# Fitting an antibody to an acidic face of dynein light chain

The site on this Sordariomycetes dynein light chain posed a mixed chemical problem. Glutamates and an aspartate lay among glutamines, a few basic residues and some hydrophobic side chains. Covering such a surface strips water from charged groups, a cost that new interactions have to repay.

The target sequence was: MADAKSTSPAPREKLEAQVKSADMTEDMQQECIEVAQEAMAKFTIEKDIAQHIKRTFDERKGPTWHCIVGRNFGSFVTHETKHFIYFYLGHCAILLFKTQ

The starting binder was an antibody Fv: VH: QVQLVQSGAEVKKPGASVKVSCKASGYSFDVSFMHWVRQAPGQGLEWMGRILPGFGDIKYAPRLQDRVTMTRDTSTSTVYMELSSLRSEDTAVYYCARFRRASYRDRQPRSYWGQGTTVTVSS VL: DVVMTQSPLSLPVTLGQPASISCKSSQSLLDSDGYSYLNWFQQRPGQSPRRLIYKASNRASGVPDRFSGSGSGTDFTLKISRVEAEDVGVYYCMQYLDEPRTFGQGTRLEIK

Predicted starting complex, target first:
Amino acid sequence: MADAKSTSPAPREKLEAQVKSADMTEDMQQECIEVAQEAMAKFTIEKDIAQHIKRTFDERKGPTWHCIVGRNFGSFVTHETKHFIYFYLGHCAILLFKTQ
Amino acid sequence: QVQLVQSGAEVKKPGASVKVSCKASGYSFDVSFMHWVRQAPGQGLEWMGRILPGFGDIKYAPRLQDRVTMTRDTSTSTVYMELSSLRSEDTAVYYCARFRRASYRDRQPRSYWGQGTTVTVSS
Amino acid sequence: DVVMTQSPLSLPVTLGQPASISCKSSQSLLDSDGYSYLNWFQQRPGQSPRRLIYKASNRASGVPDRFSGSGSGTDFTLKISRVEAEDVGVYYCMQYLDEPRTFGQGTRLEIK
Repeated sequence: MADAKSTSPAPREKLEAQVKSADMTEDMQQECIEVAQEAMAKFTIEKDIAQHIKRTFDERKGPTWHCIVGRNFGSFVTHETKHFIYFYLGHCAILLFKTQ
Repeated sequence: QVQLVQSGAEVKKPGASVKVSCKASGYSFDVSFMHWVRQAPGQGLEWMGRILPGFGDIKYAPRLQDRVTMTRDTSTSTVYMELSSLRSEDTAVYYCARFRRASYRDRQPRSYWGQGTTVTVSS
Repeated sequence: DVVMTQSPLSLPVTLGQPASISCKSSQSLLDSDGYSYLNWFQQRPGQSPRRLIYKASNRASGVPDRFSGSGSGTDFTLKISRVEAEDVGVYYCMQYLDEPRTFGQGTRLEIK
């Protein structure tokens, strides 16, 4: 069943990343990209991708992280210093930031 | 088997430019930061900047930002560093490097460095 | 820029004896995740650097367990429990919490 397209373990080497805005160490930016790649390999629904990223960061970095995944959206948020990134990975726009 | 292979040594006169290439293989080039670091003879390491090759997201060290340009060619998985208005103090070995993070599959990540490119600036 | 200061700058050691290298940063490298963002690198003569330690105390792949890192915040130490001949080279700390990434001056380890 998962032999055609959407559910195959398709490699992620064709995704391209573009950081649009960041207040975040470059090391953590790389971690965000890696976790997002993992999420997009496991899930196709944007909400599930966002949930995976948020939960991974809560576990690794402590609460409270927030993640929005979509194609094209505006945003304005308040975040903890050094804990904000907005980036594209493939067709997904991903906003990830930490509060308190 | 991550591999970073750099272009050969260069001898330049003051005021010229040099462009060093770094060809990458064995990993997802478009989504991994690549760094440039240089080392003058008998001296320590100096970070020059980094690029995320997919769309060319770049950050330069402030001390060099007026003279350094980083580019890439995604079709050949190659990054380039160009340094203009060369001075004798730019004589150094120039490295490209990738600093891999710990992940589920690699819990003790290593760094990967090119072999280095010697640039000599002399009159 | 975050200034990284190593001591000593020259470290002659007898084979089989321990070695210790200090690295201090001009500001804290501790992030809210509880980790200090400090690498240690080794550069053997004529070679590219290689990473020994990441996040202050974690050994990178392929690094012998005679190497250990410790410290947090602003003060860090690299220890080699028993120096071997292949340990000759220059050791650098590097902070990677802020950009630009910055290195210590290096510590040259030599066998007496």

All structures and binding outcomes here were computed predictions, and none was measured in an experiment. HC and LC mark the binder's heavy and light chains, each numbered sequentially rather than by an antibody convention. Every variant was built on the running best and compared with it.

## HC CDR1 and CDR2 against the helix and strands

The first swap, HC F33K, replaced a ring that lay against target E26, Q29 and Q30. Following this swap, the complex was predicted to be less stable, and the starting design remained the running best. No reliable pose emerged. A lysine near a glutamate looks attractive on paper, but it probably could not replace the ring's broad packing surface.

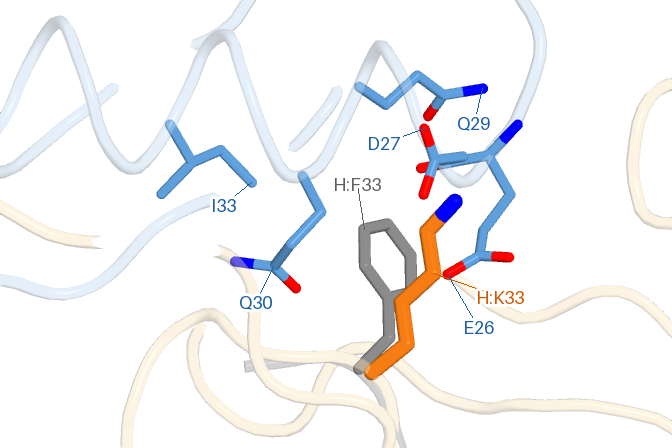
HC F33K is laid onto the earlier pose near target E26, Q29 and Q30, with the old side chain gray, the new one orange and target residues blue. Dashes in these pictures mark polar contacts in a single prediction; the text counts only contacts that most of the models share.

HC D57F changed an aspartate that only grazed target V19. For this variant, the predicted affinity declined, and the swap was dropped. The binder could not be placed with confidence, so one can only suspect that the position lacked room for a ring.

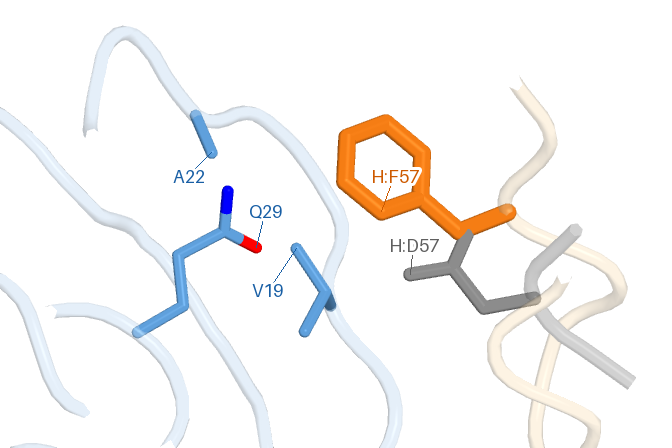
HC D57F is shown with target V19, A22 and Q29.

HC G56R added a side chain where glycine had made no lasting target contact. The prediction placed it above the running best, and it was carried forward. The arginine formed a salt bridge with target E16, and the pose shifted. HC D30 and V31 left that glutamate, ending a close approach between two acids, while HC F55 gained target V19, I33 and L89. Better charge pairing and hydrophobic burial probably both contributed.

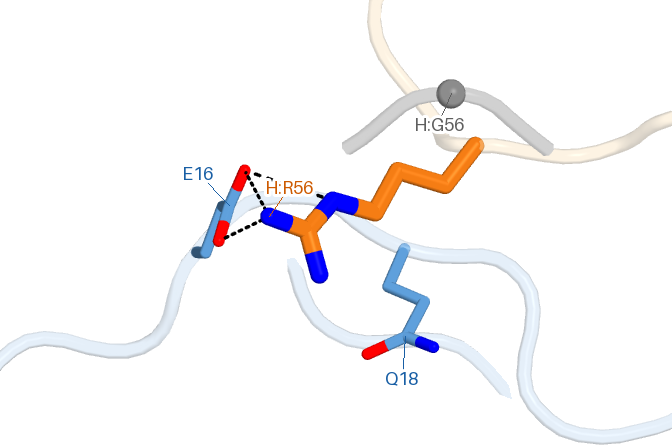
HC G56R is shown with target E16 and Q18.

HC F55Y added a hydroxyl to the ring now nestled among target A17, Q18, V19, I33 and L89, at a residue whose backbone hydrogen-bonded to that of V19. With this swap, modelled binding came out far weaker than for the running best, so phenylalanine stayed. The pose was uncertain, but a largely nonpolar pocket plausibly offered the hydroxyl neither space nor a partner.

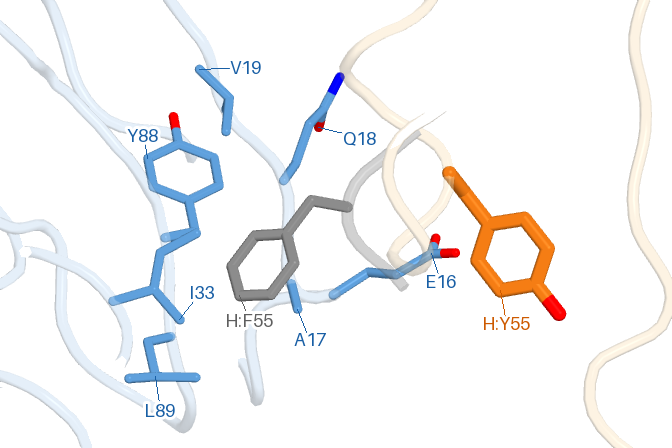
HC F55Y is laid onto the earlier pose among target A17, Q18, V19, I33 and L89.

HC F33R revisited the CDR1 ring, which now rested against target E26 and Q29. This binder was predicted to engage the target far less readily and was discarded. It had no dependable pose. As with lysine, positive charge seemed a poor trade for the phenyl ring, even beside an acid.

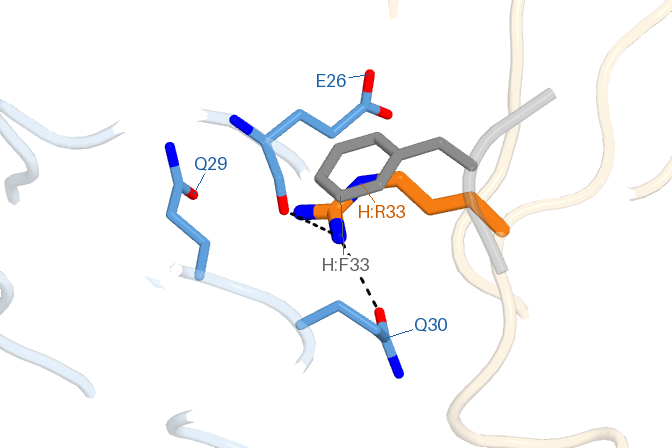
HC F33R is shown with target E26, Q29 and Q30.

## HC CDR3 and its neighbours along the acidic helix

HC R56G+R101N removed two arginines. The first had paired with target E16, and the second had stretched along target D27, Q30 and E31 to form a salt bridge with E34. Following these swaps, the computed complex was far less stable, and neither was kept. No trustworthy pose was found. Undoing the earlier gain at HC 56 probably explained part of the loss, but the asparagine's share could not be separated.

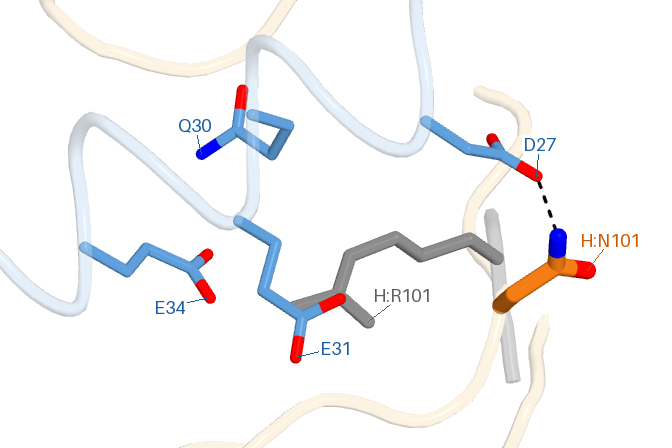
HC R101N is shown with target D27, Q30, E31 and E34.

HC R101Y changed only that CDR3 arginine, the partner of target E34. For this variant, the predicted affinity improved, making it the running best. The tyrosine lay over target E26, D27 and Q30 and hydrogen-bonded to E26. HC R50 also gained a salt bridge to target E26, while HC V31 lost a backbone hydrogen bond to target Q30. Ring packing and fuller pairing of the glutamate apparently outweighed the lost interactions.

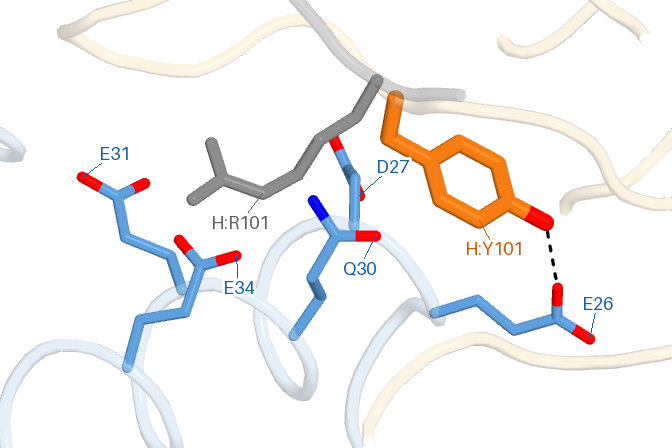
HC R101Y is shown with target E26, D27, Q30, E31 and E34.

HC V31S put a small polar residue where valine had leaned on target I33. The prediction placed it level with the running best, and valine was retained. The serine only brushed target Q30 and I33, and HC Y101 lost its packing against Q30. These particular contacts seemed to contribute little.

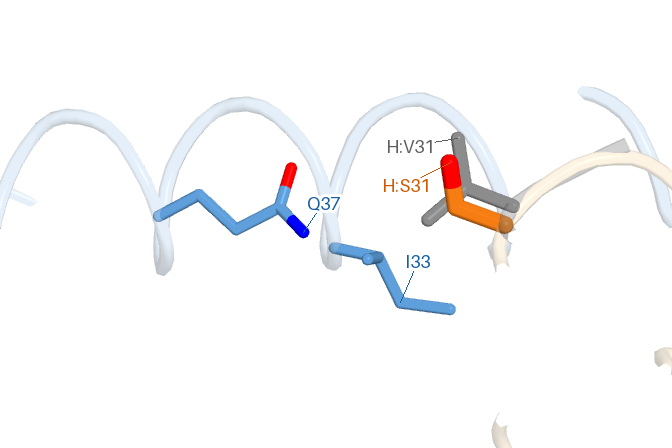
HC V31S is shown with target I33 and Q37.

## LC CDR1 and the outlying HC contacts

HC D57S+LC D33E changed one aspartate lying against target V19 and another in faint contact with target M28, respectively. With both swaps, predicted binding came out stronger than for the running best, and both were carried forward. HC S57 still met target V19, while LC E33 hydrogen-bonded to target H83 and LC S32 lost its hydrogen bond to target E80. Removing a charge beside valine may have helped, as may glutamate's longer reach, but neither swap was tested alone.

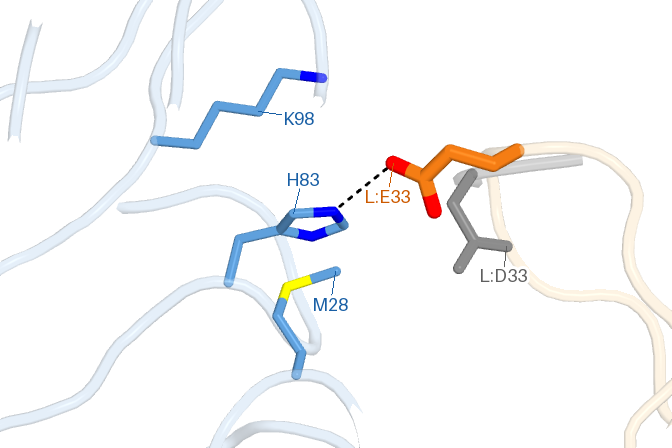
LC D33E is shown with target M28, H83 and K98.

HC Y104E replaced a ring resting on target R60 with an acid. The resulting binder was expected to bind about as before, so tyrosine stayed. The glutamate also lay against target R60, without forming a salt bridge, and LC Y37 gained a hydrogen bond to target T25. The position appeared tolerant, and bringing opposite charges together gave no evident advantage.

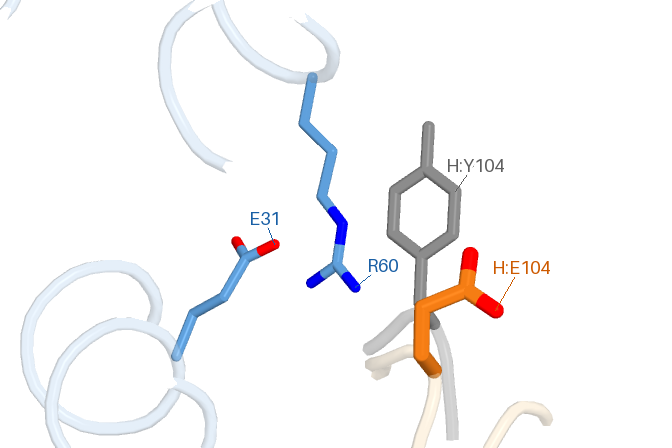
HC Y104E is shown with target E31 and R60.

## Around target E26 and the hydrophobic patch

HC F33N put a small neutral amide in place of the ring covering target E26 and Q29. Following this swap, the complex was predicted to be far less stable, and phenylalanine was kept. The pose was again unresolved. Since neutral and basic replacements had all lost ground, the missing ring was the likeliest common cause.

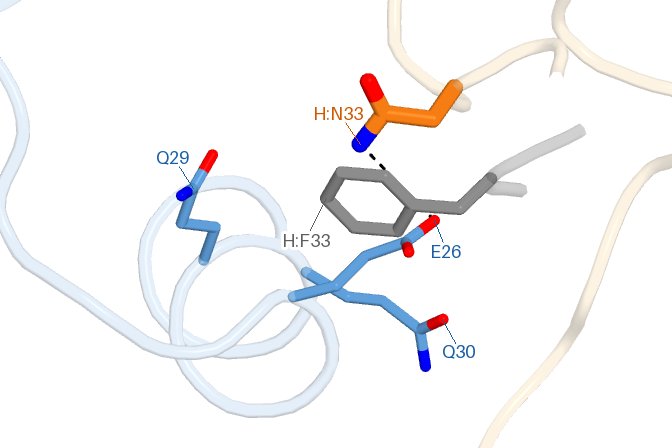
HC F33N is shown with target E26, Q29 and Q30.

HC L52K introduced a charge where leucine had lightly touched target V19 and I33. For this variant, the computed affinity declined sharply, and it was set aside. The lysine contacted target V19 and hydrogen-bonded to Q29, and HC P53 and S57 gained hydrogen bonds to the backbone of target V19. However, HC R50 lost its salt bridge to target E26, HC V31 lost target I33, and HC F55 lost target A17. The new bonds probably could not repay this disruption and the placing of a charge beside nonpolar residues.

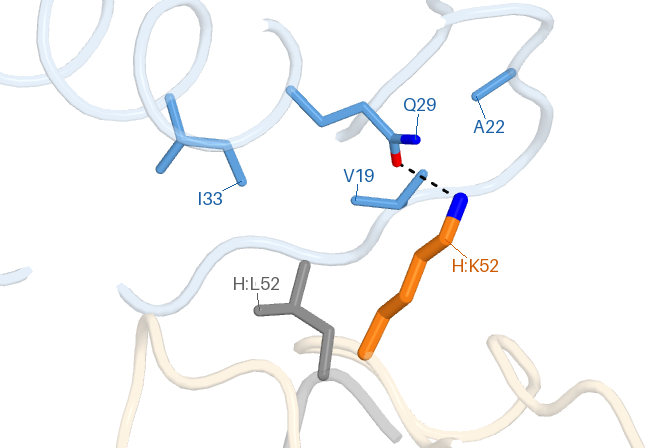
HC L52K is shown with target V19, A22, Q29 and I33.

HC R100M+Y101N replaced an arginine paired with target E34 and the tyrosine spanning target E26, D27 and Q30. The prediction placed the pair below the running best, and it was dropped. The methionine found no steady partner, and the asparagine kept only target D27. HC R105 also lost its hold on target E34, although LC S32 regained its bond to target E80. Thinner contact with the helix was the likely cause, but the blame could not be assigned to either swap.

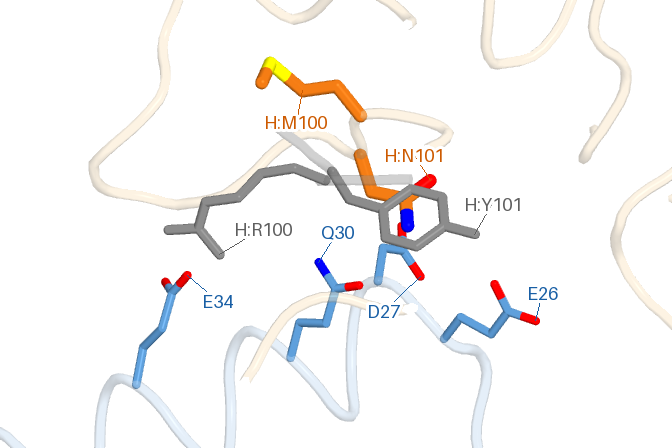
HC R100M+Y101N is shown with target E26, D27, Q30 and E34.

HC F55R+LC S32I changed the ring seated against target V19, I33 and L89, along with a serine that skimmed target H83. With these swaps, modelled binding came out far weaker than for the running best, and neither was retained. In a shifted pose, HC R55 lay against target Q18 and hydrogen-bonded to the backbones of A17 and G90, while LC I32 met target E80 and H83. The salt bridges from HC R50 and R56 disappeared, as did the hydrogen bond from HC Y101 to target E26. Vacating the hydrophobic pocket was a plausible cause, given the tyrosine result at HC 55, though the LC swap may also have mattered.

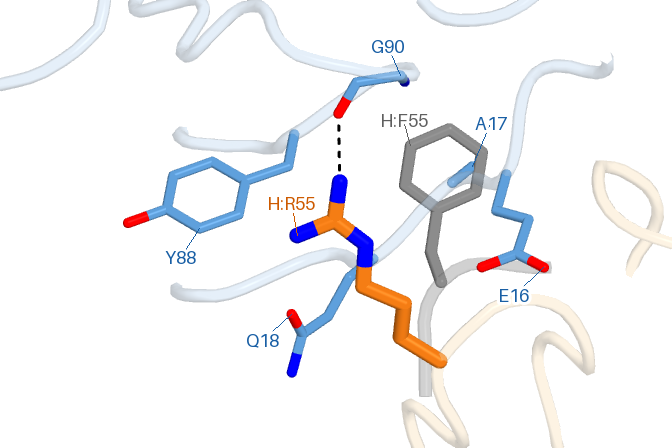
HC F55R is shown near target A17, Q18 and G90, with the old binder laid onto the new pose.

HC H35P removed a histidine that hydrogen-bonded to target E26. This binder was predicted to engage the target more readily, and the swap was kept. The proline made no persistent target contact, so the contacts did not explain the gain.

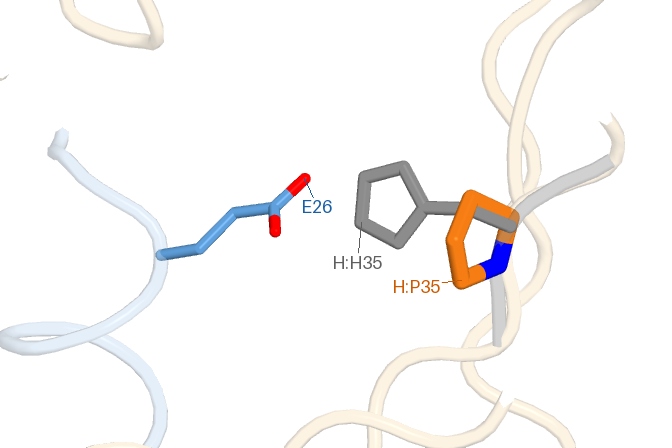
HC H35P is shown with target E26.

## The interface as a whole

The overall best design carried HC H35P+G56R+D57S+R101Y and LC D33E. It was predicted to bind far better than the starting design, with a confidently modelled interface.

Its sequence was: VH: QVQLVQSGAEVKKPGASVKVSCKASGYSFDVSFMPWVRQAPGQGLEWMGRILPGFRSIKYAPRLQDRVTMTRDTSTSTVYMELSSLRSEDTAVYYCARFRYASYRDRQPRSYWGQGTTVTVSS VL: DVVMTQSPLSLPVTLGQPASISCKSSQSLLDSEGYSYLNWFQQRPGQSPRRLIYKASNRASGVPDRFSGSGSGTDFTLKISRVEAEDVGVYYCMQYLDEPRTFGQGTRLEIK

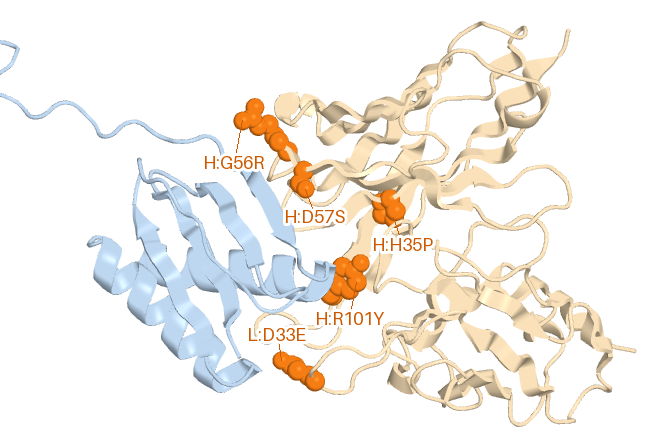
The whole final complex is shown with the target pale blue, the binder pale orange and the side chains that differ from the start as orange spheres.

The predictions favored aromatic anchors on this acidic surface: phenylalanine at HC 55 against target V19, I33 and L89, phenylalanine at HC 33 against target E26 and Q29, and tyrosine at HC 101, where it could both cover the helix and hydrogen-bond to target E26.

Around those rings, they favored specifically paired charges. Arginine at HC 56, facing target E16, had the most direct support. The final model also paired HC R50 and LC R101 with target E26, HC R100 with target E34, LC K55 with target D27, and LC D98 with target K82, although none of these was tested alone. HC S57 and LC E33 were supported only as a pair, and the latter's bond to target H83 was absent from the final model. Proline was preferred to histidine at HC 35 for unclear reasons, while HC 31 and 104 each tolerated the one polar swap tried.

The changes to avoid, according to the predictions, were a hydroxyl on the HC 55 ring, a lysine at HC 52, a bulky ring at HC 57, and polar or basic replacements at HC 33. Added positive charge was favored where it reached an acid without displacing a hydrophobic side chain.